# Antibody Fv variants against a Telluribacter UvrB/UvrC motif-containing protein

Target (residues unprefixed): MYEYPFEVYTCIVDGTPDNYLCYQLAVALEKEQFELAAYIRDTISQRQQSFEKRVGSCEEEGELIK

Starting Fv (heavy H: and light L:, each numbered sequentially): VH: QVKLQQSGAEFVKAGASVKLSCKTSGYSFTILFIHWVKQSPGQGLEWIGEIDPYNGKTNYNQKFKGKATLTVDKSSSTAYMHLNSLTSEDSAVYYCTSFRPSSASWGQGTTVTVSS VL: DIELTQSPLSLPVSLGDQASISCTSSQSLVFNPLITLLHWYLQKPGQSPKLLIYTASNRASGVPDRFSGSGSGTDFTLKISRVEAADLGIYFCSQNLDDTSTFGGGTKLEIK

Co-folded model of the target and the binder:
């Protein structure tokens, strides 16, 4: 299953830049590490929501101006 | 699933400009960077640059700064590459790709032929 | 820039042979303990490149198990256990560890 305590893997995931998380997800799924894969998917989703929230605020302001 | 459809072949004169397109489908356009790659006979594959389709941020290979400009249109899920001041050295096949980690999706390529 | 050097440049084989292709990086491609950012592509004549192996050793969807990738750090190998006609073409390694991507010069797998 996992060679190290699970929090070692989550710490690595937490420190991984957005553009590389998809590689970690693919590897975790290939190794059938489904708890880690779920953690990575949640991390991707959380970061995307924060990113989209910032852009969404700008677009709402832009819609009011237009 | 994921598909990248590139625009057709270009036959242009030296000194002109060309704008290539790469339409994506089968996933949310803003999730994955779009990369552009040049393939010349005898020179293999050269990475030109990348664009984040969410915010339009670009990163270029130094060799192609000033030659290539990458843009996106979110409403049409299309990435673009503009090549300026064309010379015969720009004659190549140009690919777009998402570099997906479990299966990479590459466009079919667009041949650019530059005549004097 | 990270340079990738492939060898051999040309690899003549008979069908059914085992083939082995090397890719050496000027820098370690280990991104973190979970992933190494080295990938292998096959380009058949008249086609776009197709992903075979991602992250050094993981087969892409639909890739037969006669393809295997190995190595870590700077030295990587792609092996084909039983070469078929469909395997002929040019093999490229690639990396995307830095903010830039690079490709190896290619290895042409061809019939003797």
């Amino acid at each position: 299953m996992y060679e190290y305590p699970f929090e070692v893997y989550t710490c690595i995931v937490d420190g991984t830049p957005d553009n590389y998380l998809c590689y970690q997800l693919a590897v975790a799924l290939e190794k059938e590490q489904f708890e880690l894969a779920a953690y990575i998917r949640d991390t991707i989703s959380q970061r995307q929501q924060s990113f989209e929230k910032r852009v969404g605020s700008c677009e709402e302001e832009g819609e009011l101006i237009k | 699933q994921v598909k990248l459809q590139q625009s057709g072949a270009e036959f242009v004169k030296a000194g002109a400009s060309v704008k290539l397109s790469c339409k994506t489908s089968g996933y949310s356009f803003t999730i994955l960077f779009i990369h552009w790659v040049k393939q010349s006979p005898g020179q293999g594959l050269e990475w030109i640059g990348e664009i984040d389709p969410y915010n339009g941020k670009t990163n270029y290979n130094q060799k192609f700064k000033g030659k290539a400009t990458l843009t996106v249109d979110k409403s049409s899920s299309t990435a673009y590459m503009h090549l300026n001041s064309l010379t015969s050295e720009d004659s190549a096949v140009y690919y777009c790709t998402s570099f997906r980690p479990s299966s990479a999706s590459w466009g079919q390529g667009t041949t650019v032929t530059v005549s004097s | 820039d990270i340079e990738l050097t492939q060898s051999p440049l040309s690899l003549p084989v008979s069908l059914g042979d085992q083939a082995s292709i090397s890719c050496t990086s000027s820098q370690s491609l280990v991104f973190n303990p979970l992933i190494t950012l080295l990938h292998w592509y096959l380009q058949k004549p008249g086609q776009s490149p197709k992903l075979l192996i991602y992250t050094a050793s993981n087969r892409a969807s639909g890739v037969p198990d006669r393809f295997s990738g190995s190595g870590s750090g700077t030295d990587f190998t792609l092996k084909i256990s039983r070469v078929e006609a469909a395997d002929l073409g040019i093999y490229f390694c690639s990396q995307n560890l830095d903010d830039t991507s690079t490709f190896g010069g290619g290895t042409k797998l061809e019939i003797k």

All structures and effects on binding were computed, not measured.

## L:asparagine 32 to proline, L:threonine 55 to tyrosine

Modelling placed this mutant below the baseline, initially the starting design. L:Asn32 (CDR-L1) had packed against Ile12, and L:Thr55 (CDR-L2) against Tyr23 and Val27. No reliable pose emerged; either proline's rigidity or tyrosine's bulk could have been responsible.

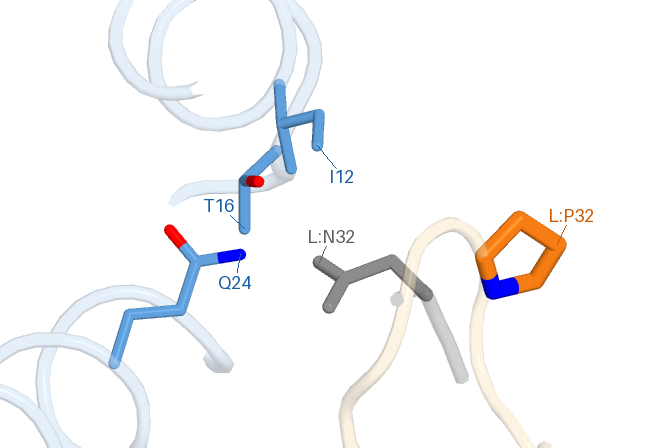
L:asparagine 32 to proline near Ile12, Thr16 and Gln24, with the old side chain gray, the new orange and target residues blue. Throughout, dashed lines are the polar contacts of just the one model drawn; some don't hold up in repeat predictions, and the text doesn't count them.

## H:tyrosine 54 to serine, L:aspartate 98 to asparagine

These changes left the predicted interaction undisturbed, and the baseline stood. In CDR-H2, H:Tyr54 had grazed Glu52, whereas serine hydrogen-bonded to Lys53. In CDR-L3, L:Asn98 lost aspartate's backbone hydrogen bond to Tyr20, while H:Leu32 and H:Arg100 gained contacts with Ser57. Gains and losses may have cancelled.

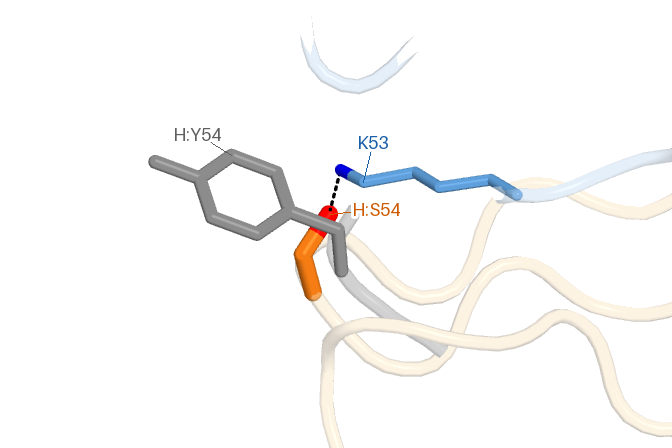
H:tyrosine 54 to serine beside Lys53.

## H:tyrosine 54 to phenylalanine

The computed effect on binding was neutral, so the change was not kept. Without its hydroxyl, the ring packed against Phe51 and Glu52 in a shifted pose, and the H:Phe99 backbone hydrogen-bonded to Tyr23. The added contacts brought no evident benefit.

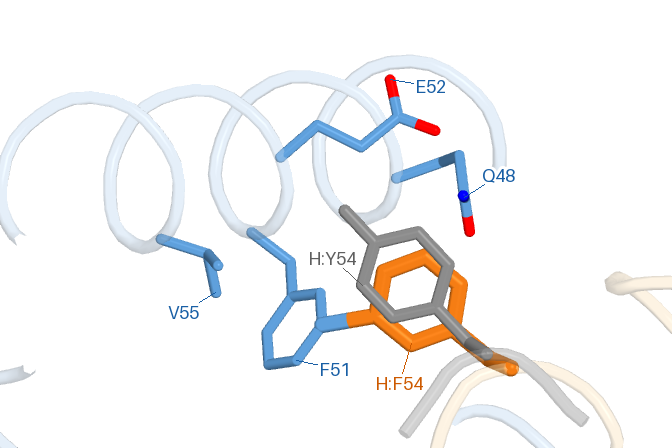
H:tyrosine 54 to phenylalanine with Gln48, Phe51, Glu52 and Val55.

## H:tyrosine 54 to proline, L:proline 33 to phenylalanine

This mutant was predicted to bind about as tightly as the baseline, which was retained. L:Pro33 had rested on Ile12 and H:Tyr54 had skimmed Glu52, but the new pose was too uncertain to interpret.

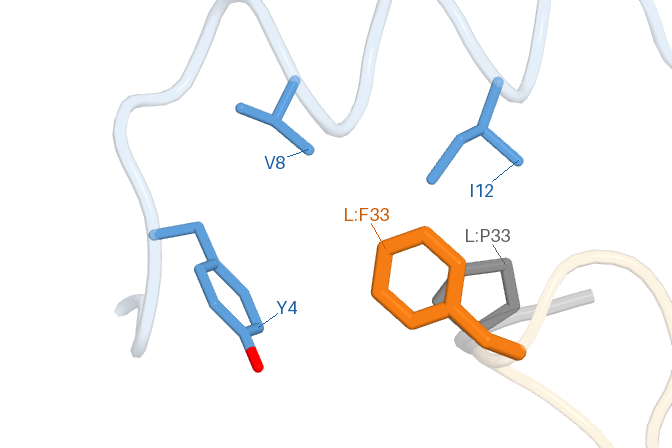
L:proline 33 to phenylalanine near Tyr4, Val8 and Ile12.

## H:tyrosine 54 to isoleucine, H:proline 101 to tyrosine

Modelled binding was preserved, and neither change was adopted. H:Ile54 remained marginal to Glu52. In CDR-H3, H:Tyr101 kept proline's contacts with Cys22 and Tyr23, reached Ala26 and Cys58, and hydrogen-bonded to the Cys58 backbone. This wider footprint did not translate into an advantage.

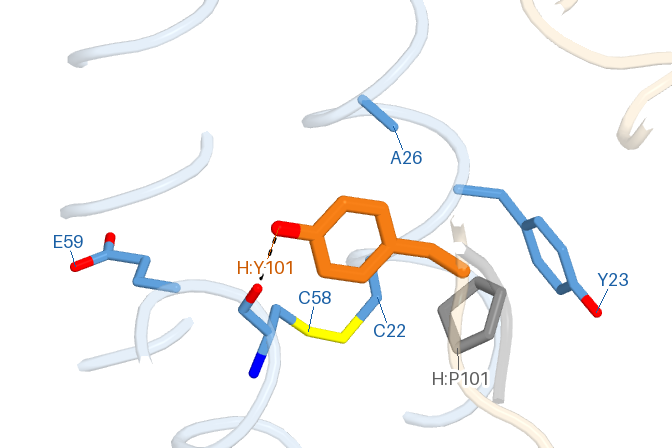
H:proline 101 to tyrosine with Cys22, Tyr23, Ala26 and Cys58.

## L:threonine 55 to asparagine, L:aspartate 98 to asparagine

With these changes installed, the Fv was predicted to be an inferior binder and had no dependable pose. Because L:Asn98 had been tolerated in another pairing, suspicion fell on L:Asn55, whose polar amide may suit Tyr23 and Val27 less than threonine's methyl group.

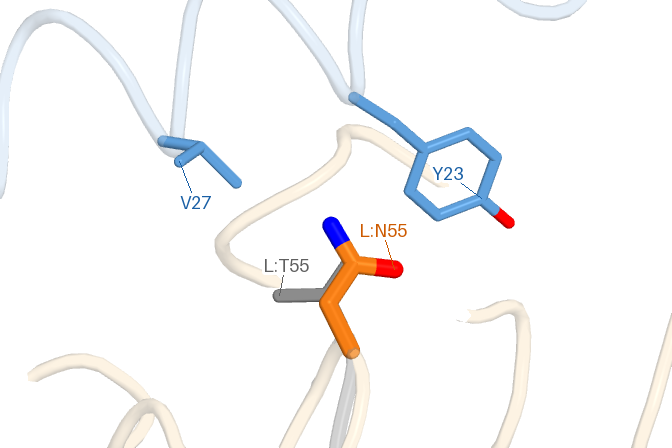
L:threonine 55 to asparagine near Tyr23 and Val27.

## H:tyrosine 54 to phenylalanine, L:asparagine 58 to tryptophan

Modelling placed this mutant above the baseline, which it replaced. In CDR-L2, L:Asn58 had only brushed Val27 and Glu30; the broad indole packed against both and Lys31. The pose shifted, H:Phe54 lay against Phe51 and Val55, H:Ile31 met Gln48, and the H:Phe99 backbone bonded to Tyr23. Since H:Phe54 alone had been neutral, tryptophan probably supplied the gain.

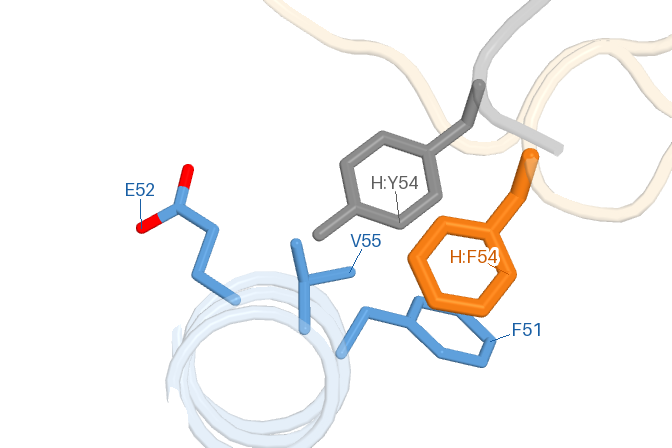
H:tyrosine 54 to phenylalanine with Phe51, Glu52 and Val55.

## L:tyrosine 54 to threonine, L:threonine 55 to methionine

These changes undermined the predicted interaction and left the pose unresolved. Framework residue L:Tyr54 had packed on Ala26 and hydrogen-bonded to its backbone, a reach threonine probably lacked. Methionine may also have crowded Tyr23 and Val27, but the effects could not be separated.

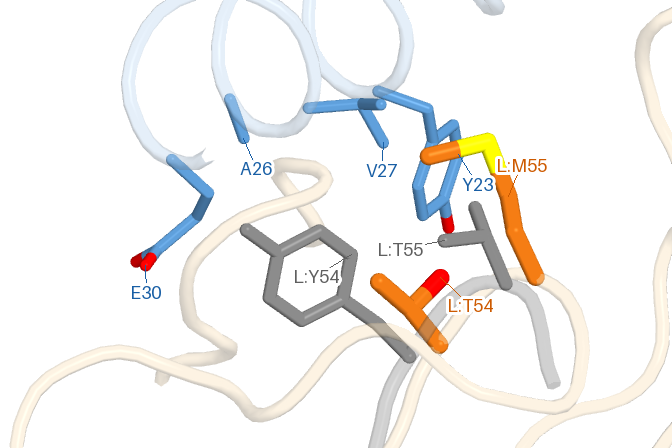
L:tyrosine 54 to threonine and L:threonine 55 to methionine near Tyr23, Ala26, Val27 and Glu30.

## H:proline 101 to alanine

The computed effect on binding was favorable, and this mutant became the baseline. Alanine retained Cys22 and Tyr23 but not Ala26. As the pose shifted, H:Ile31 left Gln48, H:Phe99 lost its bond to Tyr23, and L:Trp58 left Val27. These losses did not explain the gain; removing proline's ring may have relaxed the loop.

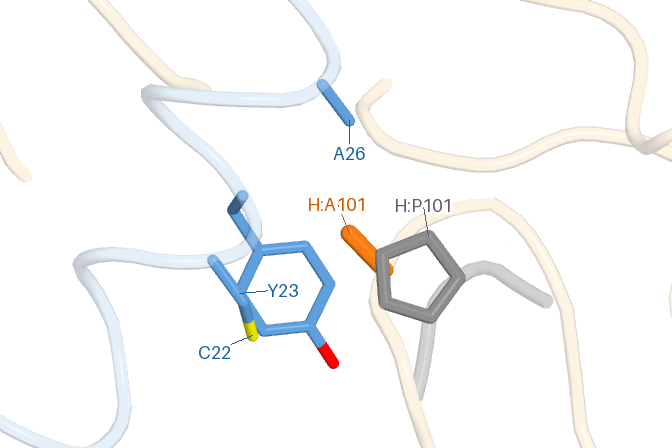
H:proline 101 to alanine with Cys22, Tyr23 and Ala26.

## L:isoleucine 35 to valine, L:aspartate 98 to leucine

This mutant was predicted to bind less tightly than the baseline. In CDR-L1, the shorter valine kept Tyr23 and Gln24 but lost Val27, plausibly costing hydrophobic packing, although L:Phe31 gained Thr16. L:Leu98, like the aspartate in this baseline, scarcely reached Tyr20, and its contribution was unclear.

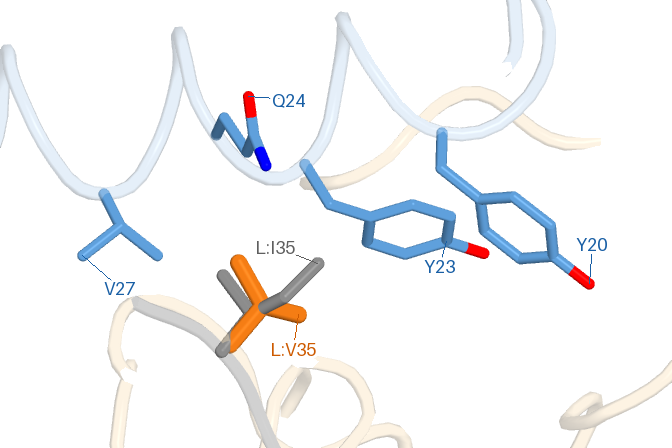
L:isoleucine 35 to valine with Tyr20, Tyr23, Gln24 and Val27.

## L:leucine 97 to isoleucine

Modelled binding improved, and the change was carried forward. In CDR-L3, leucine had made only glancing contact with Tyr20, whereas isoleucine hydrogen-bonded to it through the backbone. The β-branched side chain may therefore have acted by positioning the main chain.

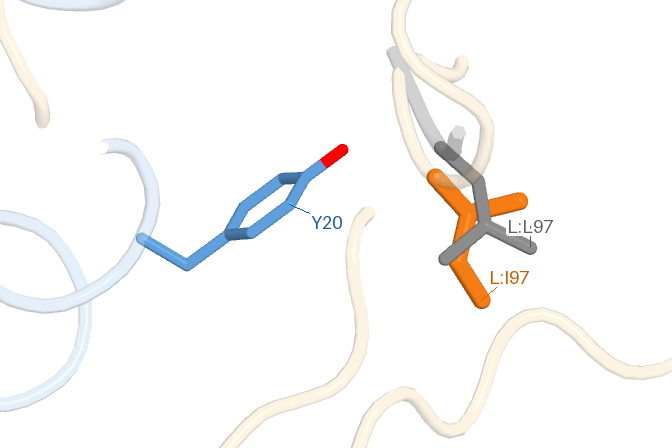
L:leucine 97 to isoleucine beside Tyr20.

## L:proline 33 to valine, L:aspartate 99 to glycine

With these changes installed, the Fv was predicted to be an equivalent binder, so the baseline stayed. Valine traded proline's packing on Ile12 for faint contact with Tyr4, Tyr9 and Ile12. Glycine kept the backbone bond to Tyr20 but lost aspartate's hydrogen bond to Asn19. In the shifted pose, L:Asn32 lost a hydrogen bond to Thr16, while H:Phe54 gained packing on Phe51, perhaps compensating.

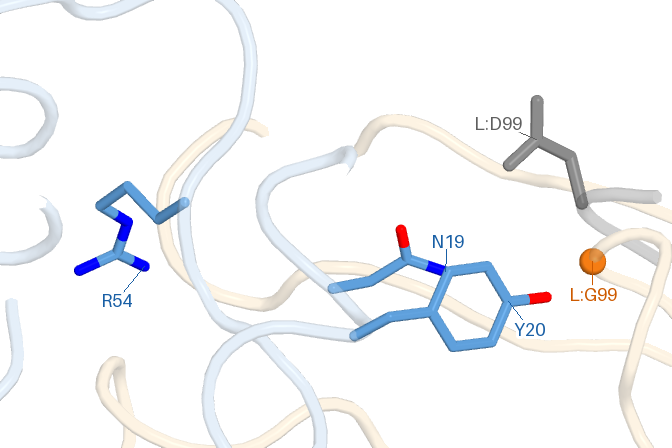
L:aspartate 99 to glycine with Asn19, Tyr20 and Arg54.

## L:asparagine 32 to arginine

Modelling placed this mutant far below the baseline, without a credible pose. Asparagine had packed on Ile12 and hydrogen-bonded to Thr16. Together with the earlier proline mutant, this suggested a snug site suited to a small polar residue, with little room for a long, charged one.

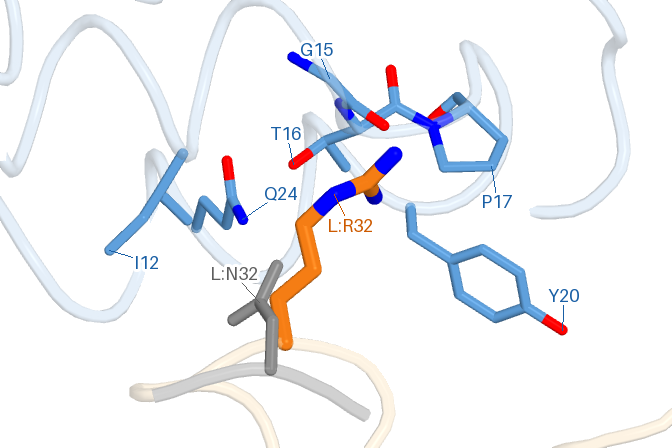
L:asparagine 32 to arginine near Ile12, Thr16, Pro17 and Tyr20.

## H:isoleucine 31 to valine, L:proline 33 to isoleucine

These changes reinforced the predicted interaction, and both entered the baseline. In CDR-H1, H:Val31 packed on Arg54, replacing a main-chain hydrogen bond with Ser57. L:Ile33 kept Ile12 and added Tyr4, although L:Asn32 lost its bond to Thr16. Added nonpolar packing may have outweighed the lost bonds, but neither change was tested alone.

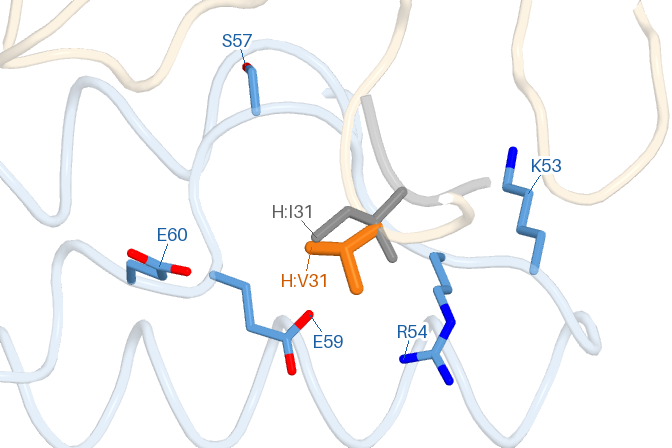
H:isoleucine 31 to valine with Lys53, Arg54 and Ser57.

## H:aspartate 52 to tyrosine, H:arginine 100 to phenylalanine

The computed effect on binding was favorable, and both changes were kept. In CDR-H2, H:Asp52 had hardly contacted Arg54; tyrosine packed on Asp18 and hydrogen-bonded to Gln48. H:Phe100 made no stable contact, giving up arginine's packing on Ser57 and salt bridge with Glu60.

The pose shifted: H:Phe33 met Asp18 and Asn19, the H:Thr30 backbone bonded to Gln48, and H:Ala101 left Cys22 and Tyr23. The pair may have helped by reseating the heavy chain.

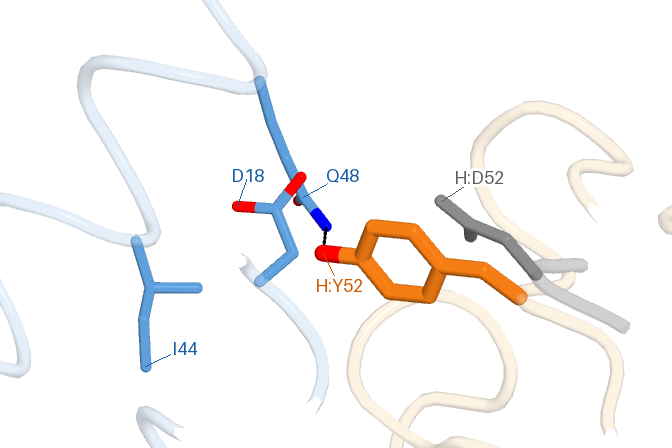
H:aspartate 52 to tyrosine with Asp18, Ile44 and Gln48.

## Final design and target preferences

The last mutant was the best overall, with a confidently modelled interface and far better predicted binding than the start. It carried H:Val31, H:Tyr52, H:Phe54, H:Phe100, H:Ala101, L:Ile33, L:Trp58 and L:Ile97.

Final sequence: VH: QVKLQQSGAEFVKAGASVKLSCKTSGYSFTVLFIHWVKQSPGQGLEWIGEIYPFNGKTNYNQKFKGKATLTVDKSSSTAYMHLNSLTSEDSAVYYCTSFFASSASWGQGTTVTVSS VL: DIELTQSPLSLPVSLGDQASISCTSSQSLVFNILITLLHWYLQKPGQSPKLLIYTASWRASGVPDRFSGSGSGTDFTLKISRVEAADLGIYFCSQNIDDTSTFGGGTKLEIK

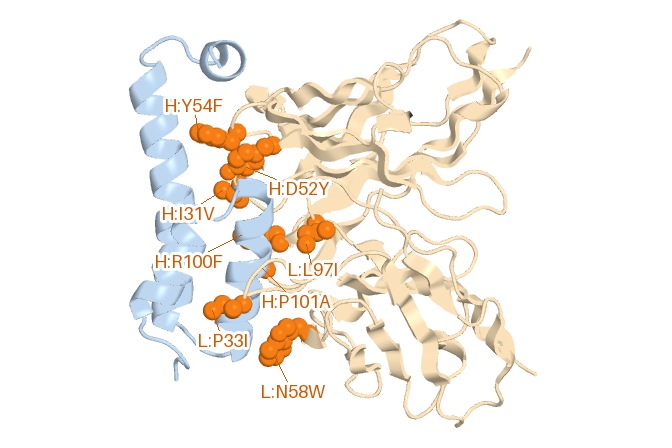
The final complex, with the target pale blue, the binder pale orange and changed side chains as orange spheres.

The predictions favored hydrophobic coverage of the target's Tyr20–Val27 helical face by L:Phe31, L:Ile35, L:Leu37, L:Tyr54, compact L:Thr55 and H:Phe99. Beside it, aliphatic L:Ile33 and L:Leu34 and small L:Asn32 covered Ile12, while bulky L:Trp58 lay across Glu30 and Lys31.

Backbone hydrogen bonds from L:Asn96, L:Asp98 and L:Asp99 held Tyr20, and the carboxylates of H:Glu50 and L:Asp99 engaged Asn19. Aromatic H:Phe33, H:Tyr52 and H:Phe54 spanned Asp18, Gln48 and Phe51, although H:54 tolerated varied residues. Alanine was preferred to proline at H:101, and isoleucine to leucine at L:97.

The predictions argued most strongly against arginine at L:32. Less certainly, because these changes came in pairs, they disfavored proline there, larger or more polar residues at L:55, and shortening L:Ile35 or L:Tyr54.